# Mutating a nanobody against a Lentzea DUF2218 protein

The target was a DUF2218 domain-containing protein from Lentzea.

Target sequence: MTEFTSVGRSATDRASRYGSQLVKHFTHKDLEGSWEDTRGFVRFSLGLAEFEASSDALVMRVVCSSEEDVARLQDVVERHLVRFGTRDELTVTWS

Starting nanobody, numbered sequentially along the chain: QVQLVETGGGLVQPGGSLRLSCTASGFTFSEIFMYWVRQAPGKGLEWLSGISTVGGRQSYARSVKGRFTISRDNAKNTLYLQMNSLQPDDTAVYFCVKDGEDFDPSRDERYWGQGTQVTVSS

Folding the sequences together gives this model.
């Protein structure tokens, strides 16, 4: 099985709040996911998104079965985070 | 009604260039992840490149990175693919694809154009 991954980082001192908000948003849409303390995940049909909050950043990792699905899942996660974090002008840098 | 119309295909010699266009209607183009896929004769679908709604991020399959450039003009509702250094194995029908607005669980909300033929031959 070939996995394709990408890691995104968004600088914020409210990382745990935003991470929890992202996961709750998607689980309210009946996706599998959970958030505990400073870590969480959401399972999309496109792939897995994992989240980790530190004092200065929200780190997100997407894991998919194709390059196409990585690009699609990056967009899903990023646009929701940016929308939730408009007041803080959040951005995401992927690698 | 969603419509995607690809243009710009044709016959080129190896090493040549083409620019494909995809004019979109029936949805808010600026809010949608868009991408290009191709299908060579007798082959399956191959994803080539996508462009995000936020930040203008471009993604490329390894097979075309460095040769192809995706772009969008949101004012004209148009997606582009600039293809350089074309070779015979780039011969295919090229499709513009609109991704779903809500990715899970609705994979069947993707919309495809009719495609434009690119043929690379001497």
């Amino acid at each position: 099985m070939t996995e394709f991954t990408s890691v995104g980082r968004s600088a914020t001192d409210r990382a745990s709040r935003y991470g929890s908000q992202l996961v709750k948003h998607f689980t309210h849409k009946d996706l599998e996911g959970s958030w505990e303390d400073t870590r969480g995940f959401v399972r999309f049909s496109l792939g897995l998104a994992e989240f980790e909050a530190s004092s200065d950043a929200l780190v997100m990792r997407v894991v998919c079965s194709s390059e196409e699905d990585v690009a699609r899942l990056q967009d899903v996660v990023e646009r929701h985070l940016v929308r939730f974090g408009t007041r803080d002008e959040l951005t995401v840098t992927w690698s | 009604q969603v419509q995607l119309v690809e243009t710009g295909g044709g016959l080129v010699q190896p090493g040549g260039s083409l620019r494909l266009s995809c004019t979109a209607s029936g949805f808010t183009f600026s809010e949608i992840f868009m991408y290009w896929v191709r299908q060579a004769p007798g082959k399956g679908l191959e994803w080539l490149s996508g462009i995000s709604t936020v930040g203008g991020r471009q993604s490329y399959a390894r097979s075309v990175k460095g040769r192809f450039t995706i772009s969008r003009d949101n004012a004209k509702n148009t997606l582009y693919l600039q293809m350089n250094s074309l070779q015979p194995d780039d011969t295919a029908v090229y499709f513009c694809v609109k991704d779903g607005e809500d990715f899970d669980p609705s994979r069947d909300e993707r919309y495809w154009g009719q495609g434009t033929q690119v043929t690379v031959s001497s």

All structures and binding outcomes here were computed, and none was measured.

## Across the three binding loops

The first candidate was Y35R+S52R+D104W. Binder Y35 had hydrogen-bonded to target E68, S52 had grazed target D75, and D104 had rested on target L31 and F44 while hydrogen-bonding to S45. The prediction was a large regression from the starting design, which remained the incumbent. The arginines formed salt bridges with target E68 and D75 but sat near the positive R72 and R79, so repulsion may have offset the gain. The tryptophan spread across the target's F26, L31 and F44 patch, giving up the S45 bonds.

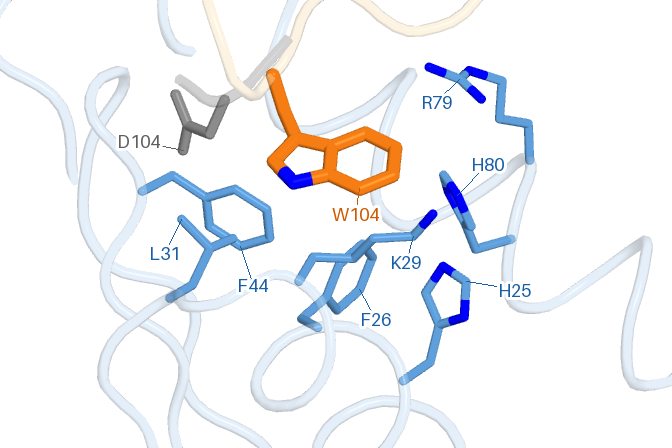
D104W near target F26, K29, L31 and F44, with the old side chain gray, the new one orange and target residues blue. Throughout, dashed lines are the polar contacts of just the one model drawn; the text counts only contacts that most of the models share.

In F33T+S59W+E101Y, the outgoing F33 had lain against target A71, R72 and D75, whereas S59 had only brushed target A71 and Q74, and E101 target R79. The mutations were predicted to weaken binding greatly. No reliable pose emerged, though losing a broad hydrophobic side chain against the helix was a plausible cause.

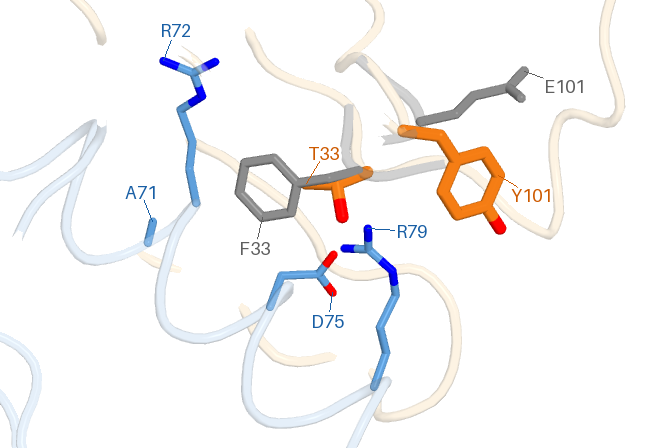
F33T and E101Y laid onto the earlier design's pose, with target A71, R72, D75 and R79.

Y35I+S59R+R107K replaced the tyrosine bonded to target E68, the serine beside target A71, and an arginine with no steady partner. It left the nanobody a weaker predicted binder. R59 settled against target A71, but I35 scarcely reached target E68, and binder R110 stopped leaning on target R72. Those losses may have outweighed the new contact.

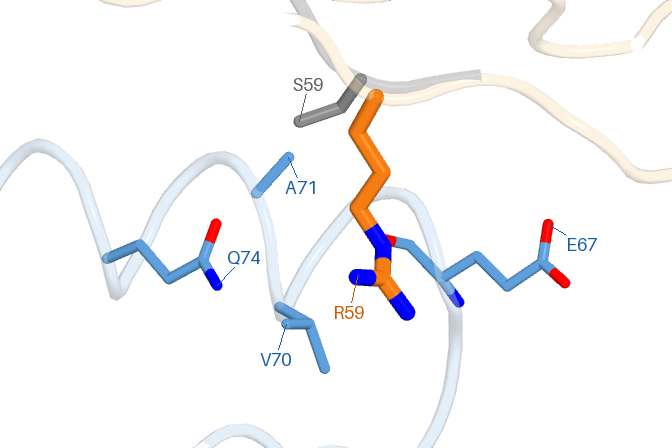
S59R beside target E67, V70, A71 and Q74.

F33M+Y35W+R57Y+R107M changed both CDR1 contacts with the target helix, the unengaged R107, and R57, which had paired with target E78 and lain against W94. The modelled outcome was a large loss of engagement. Without a dependable pose the cause stayed open, although tyrosine could not have replaced the arginine's salt bridge.

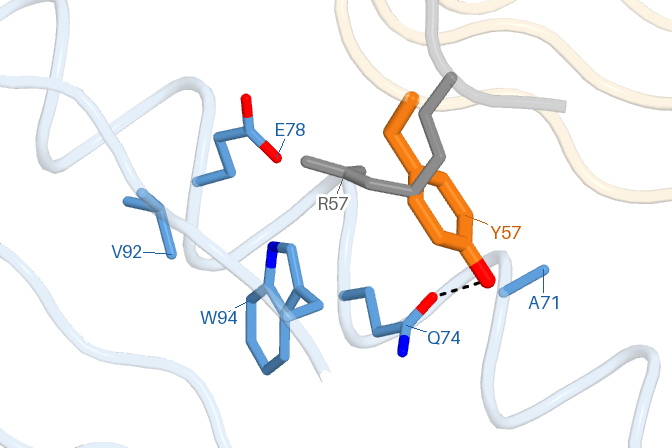
R57Y among target Q74, E78, V92 and W94.

Next came F33W+S52E+F103Y+D104E. Binder F33 and S52 had faced target D75, F103 had skimmed target V76 and R79, and D104 had bonded to target S45. This candidate was predicted to fall far behind the incumbent. It could not be placed with confidence; an acid introduced beside target D75 was one suspect among several.

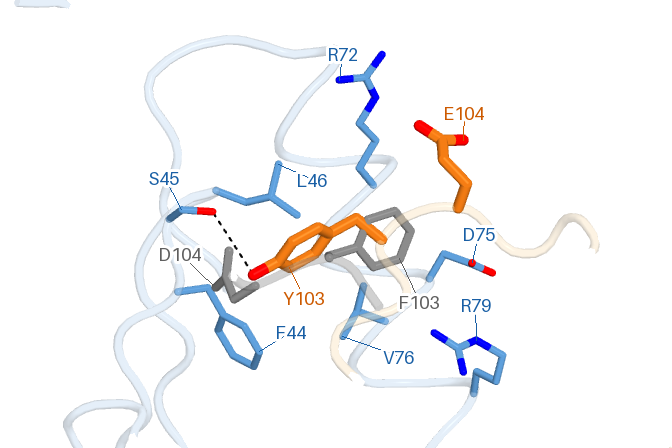
F103Y and D104E with target F44, S45, V76 and R79.

F33M+S52G+G56D replaced the ring lying on target A71, R72 and D75, the serine at the edge of target D75, and a glycine without steady contacts. Its predicted effect was to strengthen binding, and it became the incumbent. M33 kept the ring's partners, while D56 found none. Binder T53 now nestled against target D75, F103 gained a backbone hydrogen bond with target R79, and S106 met target L46, although R110 lost its packing against target R72. A flexible methionine and a tiny glycine may have let the loops seat better, but neither was tested alone.

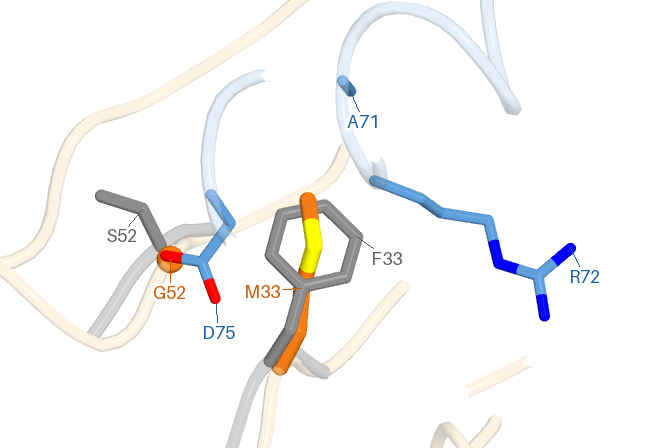
F33M and S52G facing target A71, R72 and D75.

## CDR2 on the helix and CDR3 on the hydrophobic patch

In Y35Q+T53W+V54Y+D102Q, the main contacts at stake were the hydrogen bonds from T53 to target D75 and the fit of V54 against target E78 and R79. Binder Y35 and D102 had only glancing contacts in this incumbent. The mutations left a much weaker binder in the prediction. W53 lay on target R79 and V82 instead of bonding to D75, Y54 had no steady partner, and both glutamines stayed marginal. The rings were probably too bulky for that seat on the helix.

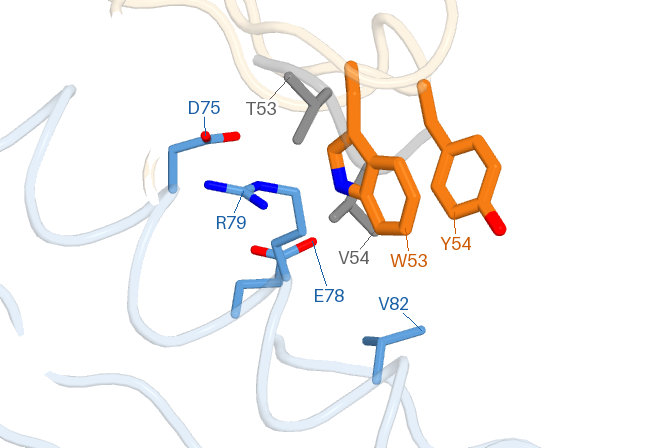
T53W and V54Y with target D75, E78, R79 and V82.

F103P+S106K+R110Q was confined to CDR3. F103 had covered target F26, K29 and L31 besides bonding to R79, S106 had touched target L46, and R110 had formed a salt bridge with target E68. The computed outcome was a large loss. P103 retained only target F26, K106 disengaged, and Q110 hardly touched the target. Binder W47, R62 and P105 also lost contacts, suggesting a general loosening that could not be pinned on one mutation.

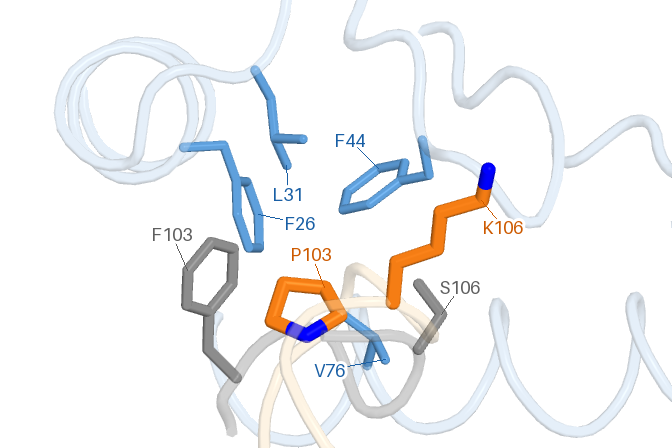
F103P and S106K near target F26, L31, F44 and V76, with the old binder laid onto the new pose.

Y35W+T53F+F103L altered a light contact with target E68 and R72, the threonine bonded to target D75, and the ring on the target's F26 patch. The model gave a large regression from the incumbent. There was no trustworthy pose to inspect, but crowding from larger rings at binder positions 35 and 53 seemed possible.

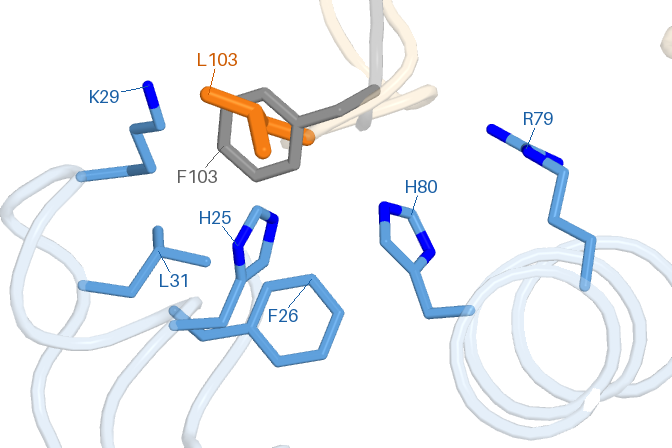
F103L among target F26, K29, L31 and R79.

T53S+R57L+S59N+R107Q trimmed the threonine at target D75 and removed the arginine that held target E78, W94 and the V92 backbone. Binder S59 and R107 had been peripheral. Together the mutations were expected to weaken binding severely. S53 preserved the hydrogen bonds but not the packing, N59 met target A71, Q107 went unpartnered, and binder F103 lost its bond with target R79. L57 still reached target W94 but lacked the arginine's polar interactions, a likely part of the cost.

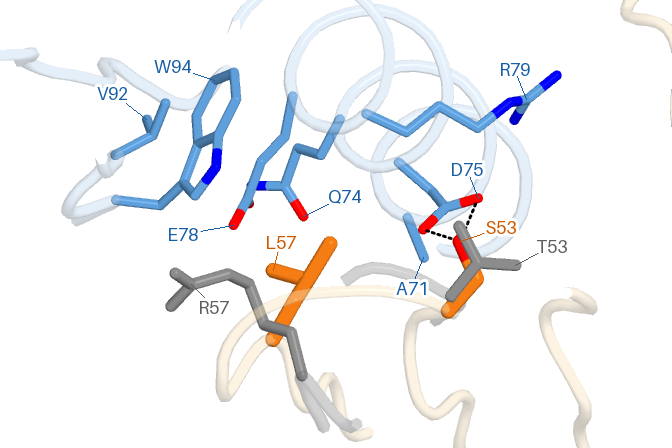
R57L and T53S with target D75, E78, V92 and W94.

V54K+D104S+P105K replaced a valine on target E78 and R79, an aspartate on target F44, and a proline on target L46 and V76. It left the nanobody a far poorer predicted binder. The pose was unresolved. One lysine might have been repelled by target R79, and the other would have brought charge to a greasy surface.

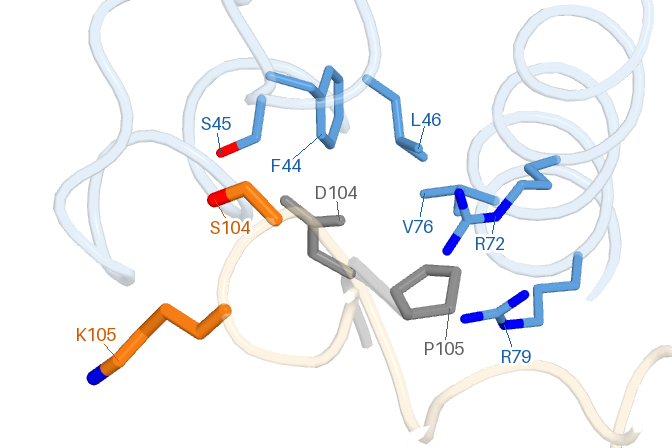
P105K and D104S laid onto the earlier design's pose, near target F44, S45, L46 and V76.

M33F+S106K+R110Q restored phenylalanine where methionine had covered target A71, R72 and D75, and changed the partners of target L46 and E68. Predicted engagement suffered a large loss, and no convincing pose was found. Glutamine's inability to form the salt bridge with target E68 offered one explanation, though the other mutations could have contributed.

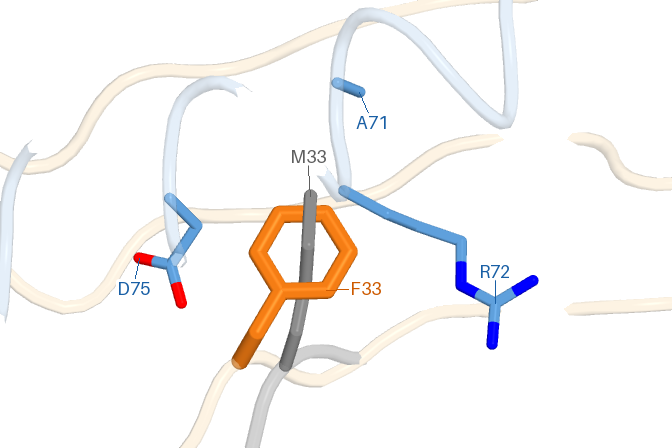
M33F against target A71, R72 and D75.

In T53Y+S59M+D99E+R107I, the well-engaged residues had been T53, bonded to target D75, and D99, paired with target R72; the other two had made only faint contact. The candidate was computed to be far worse than the incumbent. E99 kept the salt bridge and M59 reached target A71, but Y53 lost the hydrogen bonds, and neighbouring V54 came off target E78 and R79. Again, a ring at position 53 appeared to unseat CDR2.

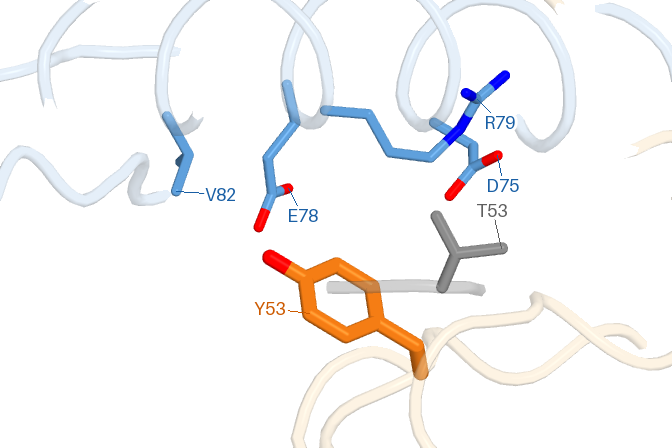
T53Y beside target D75, E78, R79 and V82.

## Around target R72 and R79

E31K+D102S+F103P+S106K removed two acids: E31, which had no steady contact, and D102, which had grazed target R79. It also replaced the phenylalanine on the target's F26 patch and the serine on target L46. The predicted effect was stronger binding, making this the new incumbent.

S102 made a backbone hydrogen bond with target R79, P103 sat on target F26 and K29, and K106 touched target S45, while K31 stayed free. Binder D104 added packing against target L31 and S45, and P105 gained a backbone bond with target R72. F103P+S106K had fared badly alongside R110Q, so context mattered. Keeping binder R110 may have made the difference, as may S102 taking over the bond with target R79.

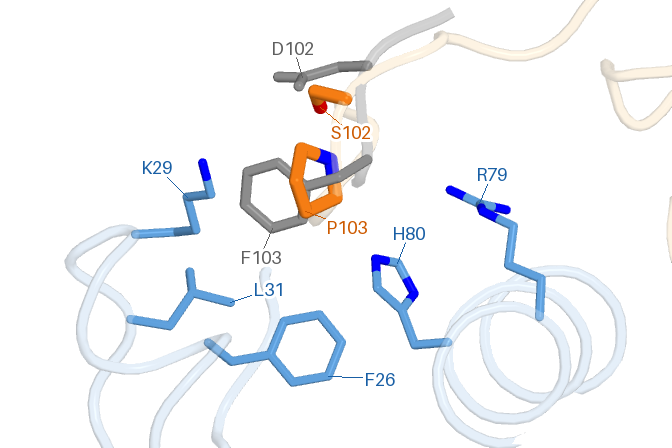
F103P and D102S with target F26, K29, L31, R79 and H80.

E101D, alone, shortened an acid that had only just reached target R79. It left an about equally good predicted binder and was not carried forward. D101 was just as peripheral, which probably explained the indifference.

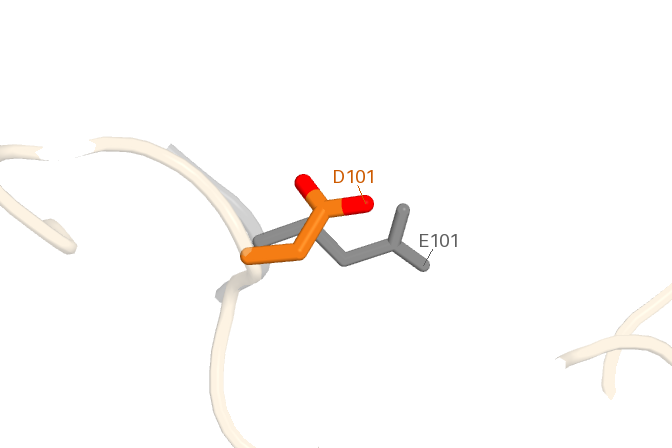
E101D, with no target residue close enough to be drawn.

Y35H replaced a tyrosine that hydrogen-bonded to target E68 in this incumbent. The outcome for modelled engagement was an improvement, and the candidate became the incumbent. H35 gave up that bond and rested against target R72. Here the credit belonged to a single mutation. A compact polar ring may have suited the space beside the arginine, while binder R110 still supplied a partner for target E68.

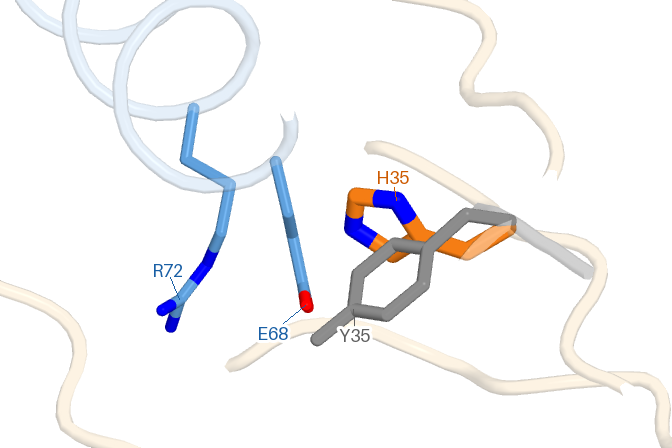
Y35H with target E68 and R72.

M33F+G52S+E101D reverted the methionine on target A71, R72 and D75 and the glycine beside target D75, and shortened the acid near target R79. The prediction was a large regression from the incumbent. F33 missed target R72, S52 had no steady contact, and binder T53 lost its whole hold on target D75. New backbone bonds from binder D101 and K106 did not compensate. Since E101D had been neutral earlier, the reversions were the likelier cause.

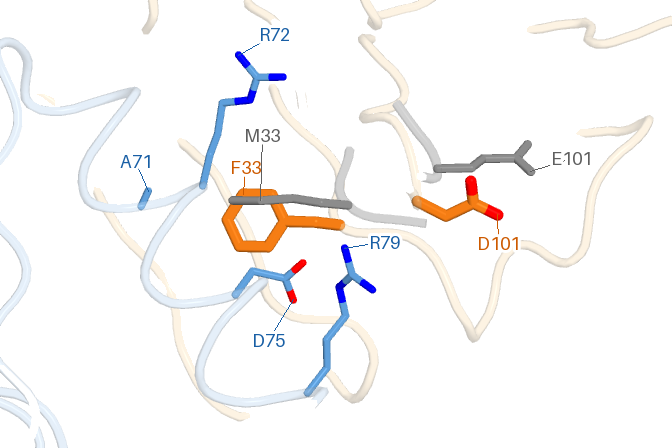
M33F and E101D with target A71, R72, D75 and R79.

## The interface as a whole

The best design carried E31K+F33M+Y35H+S52G+G56D+D102S+F103P+S106K. It was predicted to bind far better than the start, with a confidently modelled interface.

Final sequence: QVQLVETGGGLVQPGGSLRLSCTASGFTFSKIMMHWVRQAPGKGLEWLSGIGTVGDRQSYARSVKGRFTISRDNAKNTLYLQMNSLQPDDTAVYFCVKDGESPDPKRDERYWGQGTQVTVSS

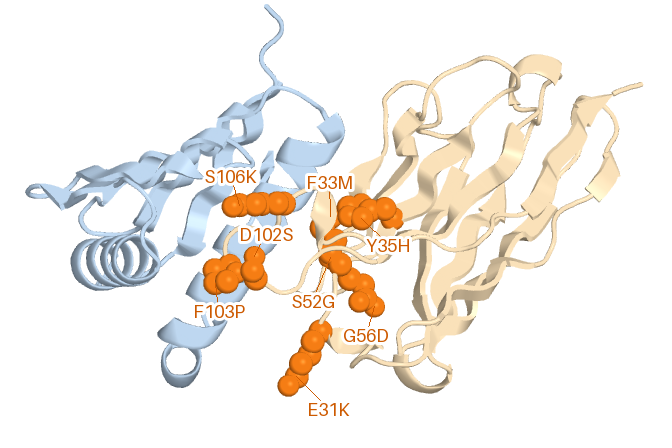
The whole final complex, with the target pale blue, the binder pale orange and side chains that differ from the start as orange spheres.

The predictions favored complementary charges along the target helix: binder R62 with target E67, R110 with target E68, D99 with target R72, and R57 with target E78. Between these, they favored close packing from the binder's framework W47, a flexible methionine at 33 accompanied by glycine at 52, and a compact histidine at 35. CDR2 did best with a small hydrogen-bonding threonine at 53 for target D75 and a modest hydrophobic valine at 54.

In CDR3, the favored arrangement put prolines at 103 and 105 on target F26, L46 and V76, with D104 hydrogen-bonding to target S45. Binder S102 and P105 added backbone bonds with target R79 and R72, respectively. Binder K31 and D56 came along without evidence of individual benefit.

The predictions argued against aromatic rings at binder position 53, tryptophan or arginine at 35, uncharged replacements for R57 or R110, and lysine at 54 or 105. Each of those warnings came from combined mutations, so they were less certain than the preference for histidine over tyrosine at 35.